# Fitting an antibody to an XRE-family helix-turn-helix domain

The binder, an antibody Fv, covers a mostly helical surface where charged side chains surround a hydrophobic patch. This surface belongs to an XRE-family DNA-binding transcriptional regulator from Microbacterium sp. RURRCA19A. All structures and binding outcomes here are computed, not measured in a laboratory.

Target: MPSLVRQSDPMNVDEGEHALRRKRVASSIGIFIRETREEKGLSQDSVARISGLSTHAYGCLERGVSPSGRDANPTIDTLLRVSEALEIDLYAIWRIGIRGWQRYSPR

Starting binder: VH: QVQLKESGPGLVAPSQSLSITCTVSGFSLTDNAVHWVRQPPGKGLEWLGMMAANENAKYNSALKSRLSISKDNSKSQVFLKMNSLQTDDTAMYYCASREVSLPDYRDYWGQGTSVTVSS VL: DIVMTQSPSSLAMSVGQKVTMNCKSSQSLSDDDSEEFVLAWYQQKPGQSPKLLIYFASIRPSGVPDRFIGSGSGTDFTLTISSVEAEDLADYFCQQRYKLEYTFGGGTKVEIK

H: and L: mark the binder's heavy and light chains, each numbered sequentially; unprefixed residues are the target's. Each mutant is made from the current lead and compared with it, and its changes are dropped unless it takes over.

## H:aspartate 31 to lysine, L:arginine 97 to lysine, L:tyrosine 98 to phenylalanine

Problem: Tell me if these changes compromise binding.

Solution: No, predicted binding is intact. H:Lys31 keeps the backbone hydrogen bond to Lys40. L:Lys97 retains the salt bridge to Glu35 but not Glu39, and L:Phe98 loses a backbone bond to Arg34, so both lost contacts appear dispensable.

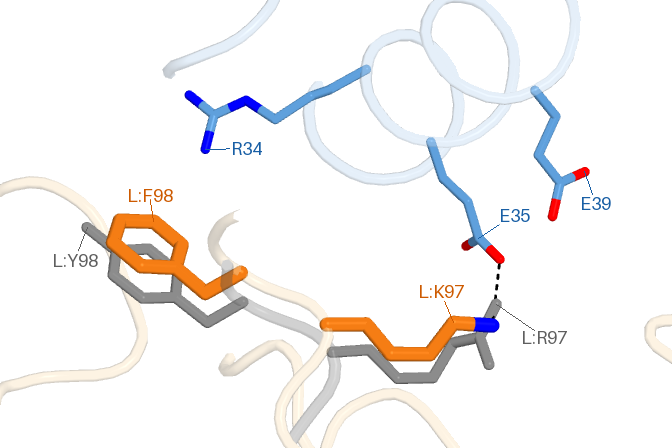
L:arginine 97 to lysine and L:tyrosine 98 to phenylalanine (old gray, new orange), with target Arg34, Glu35 and Glu39 (blue). Each close-up shows one of several predicted models, with close polar atoms joined by dashes; only those that persist from model to model count as bonds in the text.

## H:asparagine 56 to arginine, H:tyrosine 105 to glutamate

Problem: True or false: this pair changes binding very little.

Solution: False; modelled binding deteriorates. H:Arg56 still bonds to Gly41, but H:Glu105 gives up tyrosine's packing against Phe32 and Ile96 and its hydrogen bond to Glu35. A carboxylate probably suits neither hydrophobic nor acidic neighbours.

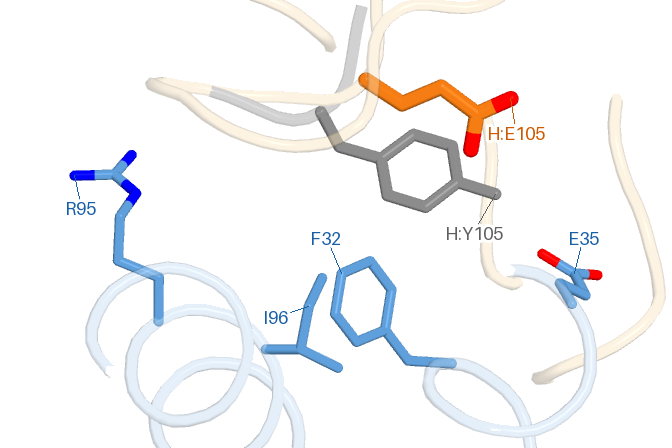
H:tyrosine 105 to glutamate, with Phe32, Glu35 and Ile96.

## H:proline 103 to valine, L:arginine 97 to leucine

Problem: These changes would impair recognition of the target. True?

Solution: True, predicted recognition is severely impaired. H:Val103 keeps the backbone bond to Arg95 but loses proline's packing against Tyr91 and Arg95. Uncharged L:Leu97 cannot form salt bridges with Glu35 and Glu39. Either change could be responsible.

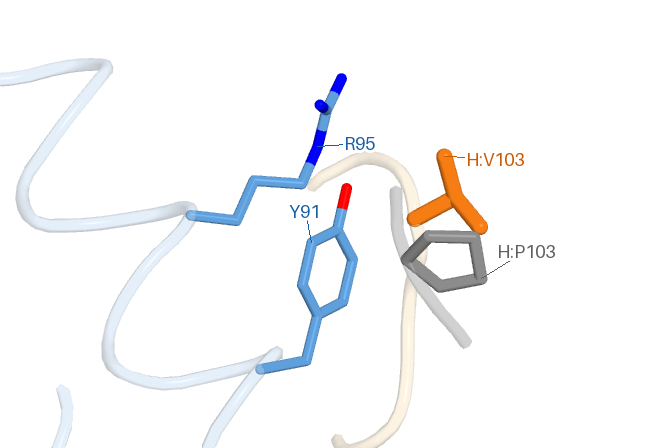
H:proline 103 to valine, with Tyr91 and Arg95.

## H:aspartate 31 to glycine, L:aspartate 33 to lysine, L:serine 58 to aspartate

Problem: Does this trio strengthen binding?

Solution: No, computed binding stays about the same. H:Gly31 and L:Lys33 preserve backbone bonds, and the lysine also reaches Val65 and Gly69. L:Asp58 replaces a hydrogen bond to Arg103 with salt bridges to Arg24 and Arg103. These additions bring no evident net benefit.

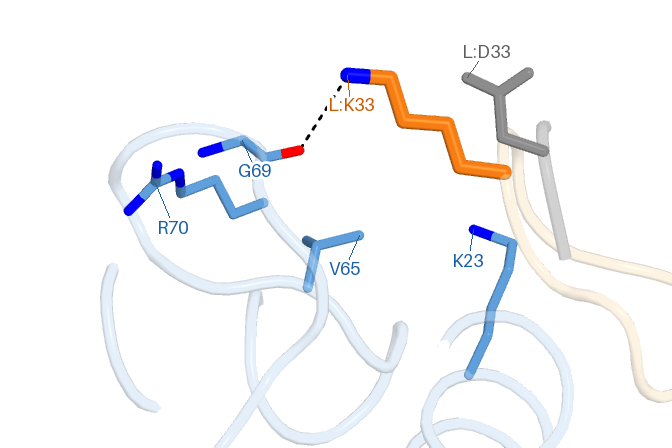
L:aspartate 33 to lysine, with Lys23, Val65 and Gly69.

## H:alanine 52 to valine, H:tyrosine 105 to threonine, L:phenylalanine 56 to leucine

Problem: If these changes were made, would binding suffer?

Solution: Yes, predicted binding suffers greatly. H:Val52 gains packing against Glu39 and Gly41, though H:Asn56 loses its bond there. L:Leu56 still meets Ser28 and Ile31. H:Thr105 merely grazes Ile96, and is probably too short to replace tyrosine.

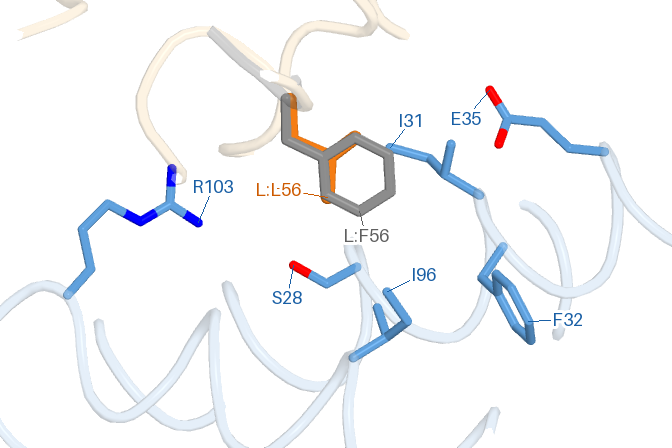
L:phenylalanine 56 to leucine, with Ser28 and Ile31.

## H:tyrosine 105 to tryptophan, L:phenylalanine 56 to glutamate

Problem: Tell me if this pair compromises binding.

Solution: Yes, modelled binding is badly compromised, and the binder shifts. H:Trp105 only brushes Phe32 and Glu35, while L:Glu56 leaves Ser28 and Ile31 for salt bridges with Arg99 and Arg103. New charge pairs apparently cannot make up for the lost packing.

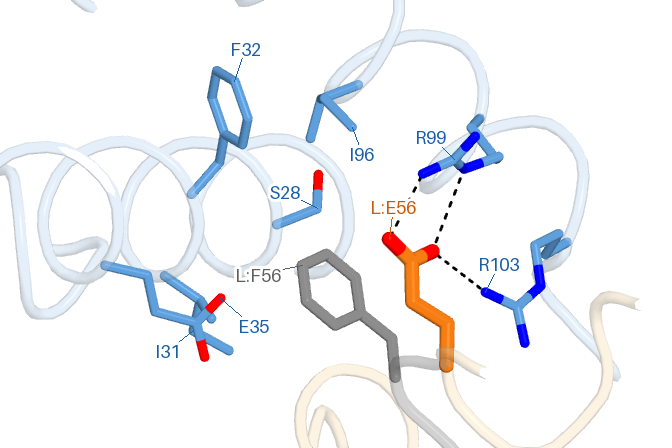
L:phenylalanine 56 to glutamate, with Ile31, Arg99 and Arg103.

## H:asparagine 56 to methionine, L:tyrosine 55 to phenylalanine

Problem: True or false: this mutant binds much like the current lead.

Solution: True, as predicted. H:Met56 drops the hydrogen bond to Gly41, while framework residue L:Phe55 settles against Ile96, which tyrosine hardly reached. The effects may be small or may cancel.

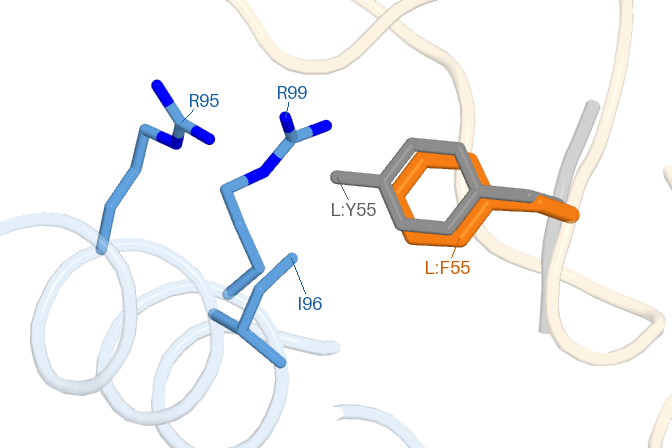
L:tyrosine 55 to phenylalanine, with Ile96 and Arg99.

## H:alanine 52 to tyrosine, H:asparagine 54 to histidine, L:aspartate 33 to threonine

Problem: This trio would impair recognition. True?

Solution: True, computed recognition is greatly impaired. The binder cannot be placed reliably, so its new contacts are unknown. In the current lead, H:Asn54 hydrogen-bonds to the Lys40 and Gly41 backbone with H:Ala52 nearby; larger rings might crowd that turn.

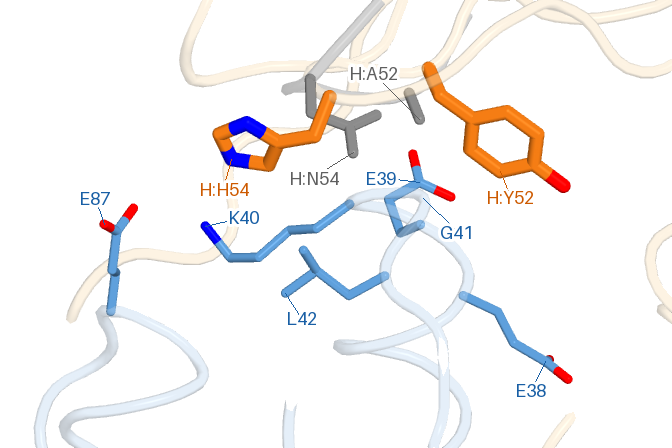
H:asparagine 54 to histidine and H:alanine 52 to tyrosine, with Glu39, Lys40 and Gly41.

## H:arginine 98 to histidine, L:glutamate 36 to aspartate, L:leucine 100 to alanine

Problem: Do these changes strengthen binding?

Solution: No, predicted binding gets much weaker. L:Asp36 keeps most of glutamate's partners except Arg24, and L:Leu100 had little contact to lose. The likelier cause is H:His98, shorter and mostly neutral, which forfeits the Glu39 salt bridge.

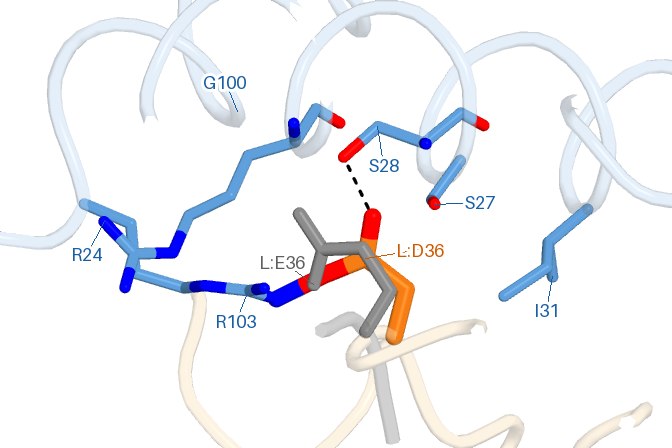
L:glutamate 36 to aspartate, with Arg24, Ser28 and Arg103.

## H:asparagine 56 to glycine, L:tyrosine 55 to histidine, L:serine 58 to tryptophan

Problem: With these changes, would binding suffer?

Solution: Yes, it is expected to. L:Trp58 trades a hydrogen bond for packing along Arg99, Gly100 and Arg103, while H:Gly56 and L:His55 make no lasting contact. H:Met50 and H:Asn54 also lose contacts, suggesting a looser hold around Glu39 and Gly41.

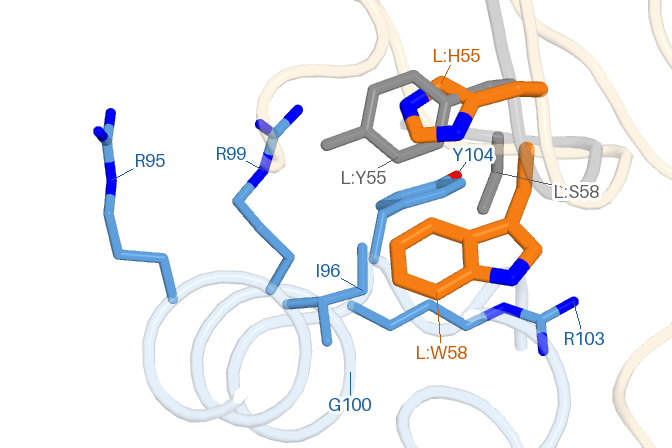
L:serine 58 to tryptophan and L:tyrosine 55 to histidine, with Ile96, Arg99 and Arg103.

## H:alanine 53 to glutamate, L:isoleucine 59 to leucine

Problem: Tell me if these two compromise binding.

Solution: Yes, predicted binding is compromised. H:Glu53 adds a salt bridge to Lys40, but H:Asp31 loses its bond there. L:Leu59 loses isoleucine's packing against Arg99 and Arg103, perhaps because it branches differently.

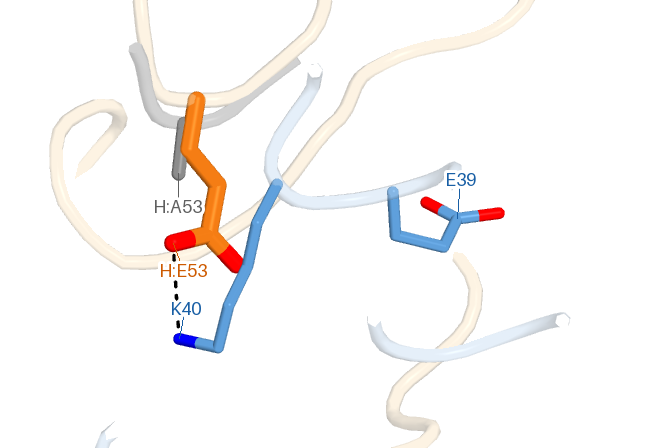
H:alanine 53 to glutamate, with Glu39 and Lys40.

## H:arginine 98 to glutamine, L:glutamate 35 to tyrosine

Problem: True or false: this pair hardly alters binding.

Solution: False; modelled binding deteriorates sharply. Neutral H:Gln98 loses the Glu39 salt bridge, and L:Tyr35 lets go of Leu20 and Lys23, only resting against Arg24. Suspicion again falls on removing H:Arg98, though neither mutant isolates it.

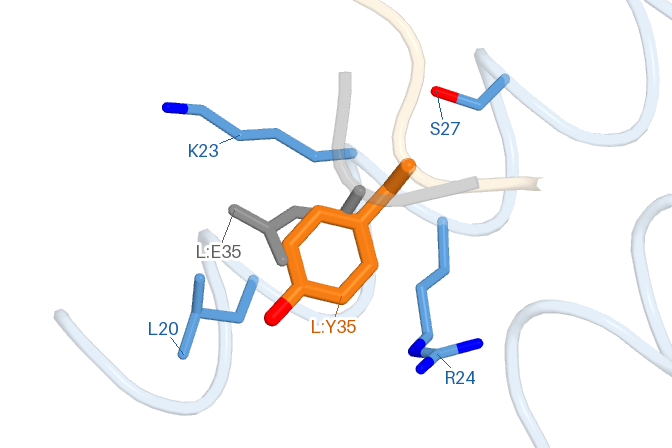
L:glutamate 35 to tyrosine, with Leu20, Lys23 and Arg24.

## L:glutamate 36 to glutamine, L:serine 58 to aspartate

Problem: This pair would impair recognition. True?

Solution: Not true; predicted recognition improves, and this mutant becomes the current lead. L:Gln36 gives up the Arg103 salt bridge and hydrogen-bonds to the backbones of Ser27 and Glu62, as an amide donor can. L:Asp58 pairs with Arg24. That aspartate brought no gain in different company earlier, so the glutamine or the combination probably matters.

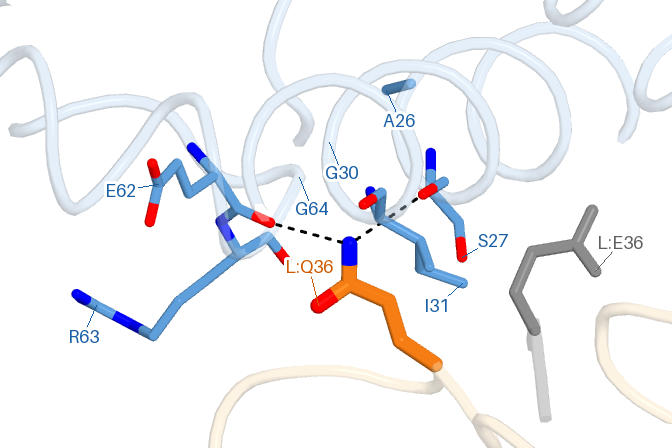
L:glutamate 36 to glutamine, with Ser27, Glu62 and Arg63.

## L:aspartate 31 to glutamate, L:phenylalanine 56 to tryptophan, L:serine 62 to threonine

Problem: Does this trio strengthen binding?

Solution: No, computed binding gets weaker. L:Glu31 stays against Arg63 and L:Trp56 adds Ile96, but L:Thr62 loses serine's hydrogen bond to Arg99. Heavy-chain packing against Ile88 and Tyr91 also disappears, possibly displaced by the bulkier ring.

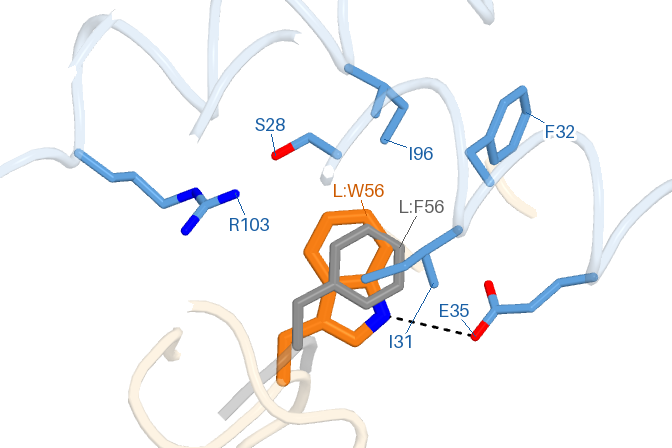
L:phenylalanine 56 to tryptophan, with Ile31, Phe32 and Ile96.

## H:aspartate 31 to threonine, L:tyrosine 102 to tryptophan

Problem: If both changes were made, would binding suffer?

Solution: No, it is predicted to hold steady. H:Thr31 keeps the backbone bond to Lys40. L:Trp102 loses a hydrogen bond to Glu38 and L:Arg97 its salt bridges, perhaps offset by H:His35 bonding to Glu39.

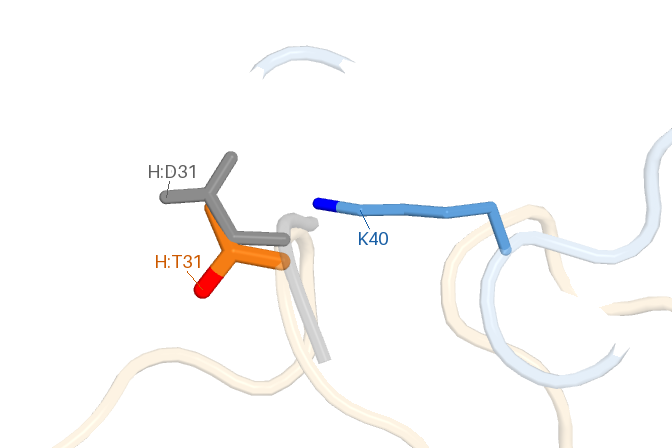
H:aspartate 31 to threonine, with Lys40.

## L:aspartate 31 to tyrosine, L:aspartate 33 to asparagine, L:valine 38 to aspartate

Problem: Tell me if this trio compromises binding.

Solution: It doesn't; predicted binding strengthens, and this mutant becomes the current lead. L:Tyr31 still lies against Arg63, while L:Asn33 swaps an Arg63 salt bridge for a backbone bond to Lys23. L:Asp38 keeps valine's Ile31 contact and adds a salt bridge to Arg34, which may outweigh repulsion from nearby Glu35. No single change can be credited.

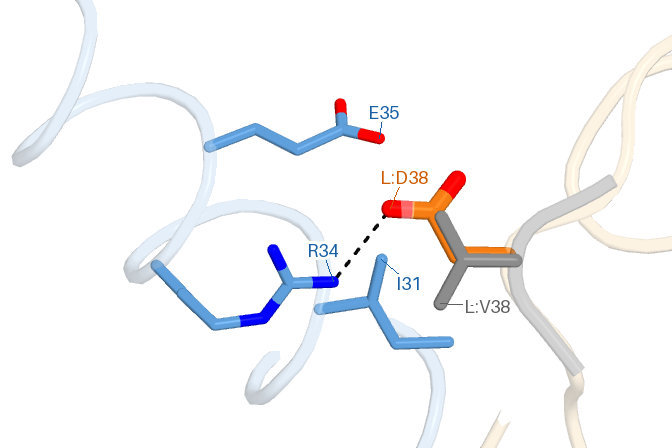
L:valine 38 to aspartate, with Ile31, Arg34 and Glu35.

## What the target wants

The best design overall carries L:Tyr31, L:Asn33, L:Gln36, L:Asp38 and L:Asp58, with the heavy chain unchanged, and its interface is confidently predicted.

Final binder: VH: QVQLKESGPGLVAPSQSLSITCTVSGFSLTDNAVHWVRQPPGKGLEWLGMMAANENAKYNSALKSRLSISKDNSKSQVFLKMNSLQTDDTAMYYCASREVSLPDYRDYWGQGTSVTVSS VL: DIVMTQSPSSLAMSVGQKVTMNCKSSQSLSYDNSEQFDLAWYQQKPGQSPKLLIYFADIRPSGVPDRFIGSGSGTDFTLTISSVEAEDLADYFCQQRYKLEYTFGGGTKVEIK

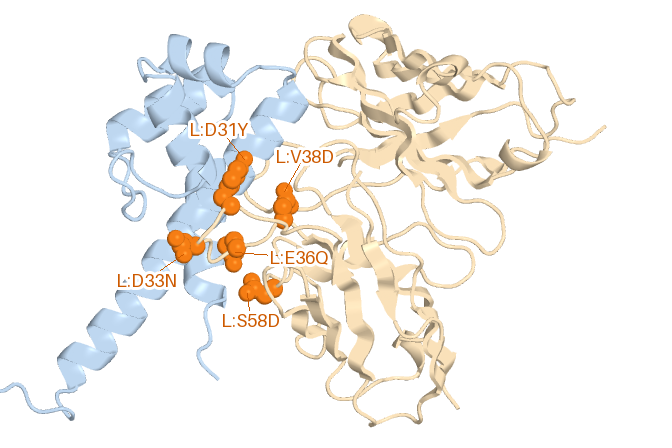
The final complex, with the target pale blue, the binder pale orange and changed side chains as orange spheres.

The predictions favor tyrosine at H:105 and phenylalanine at L:56 over the hydrophobic patch of Ile31, Phe32 and Ile96, and arginine at H:98 opposite Glu39. They also favor small H:Ala52 and hydrogen-bonding H:Asn54 beside Gly41, H:Pro103 against Tyr91, and L:Ile59 against Arg99 and Arg103. Around this core, the preferred combination has an amide at L:36 and acids at L:38 and L:58, facing Arg34 and Arg24. H:31 bonds through its backbone and accepts varied side chains.

Because changes always come in groups, these preferences are inferences. They argue against resizing or charging the central aromatics, neutralizing H:Arg98, crowding the Gly41 turn, or sacrificing packing for an extra salt bridge.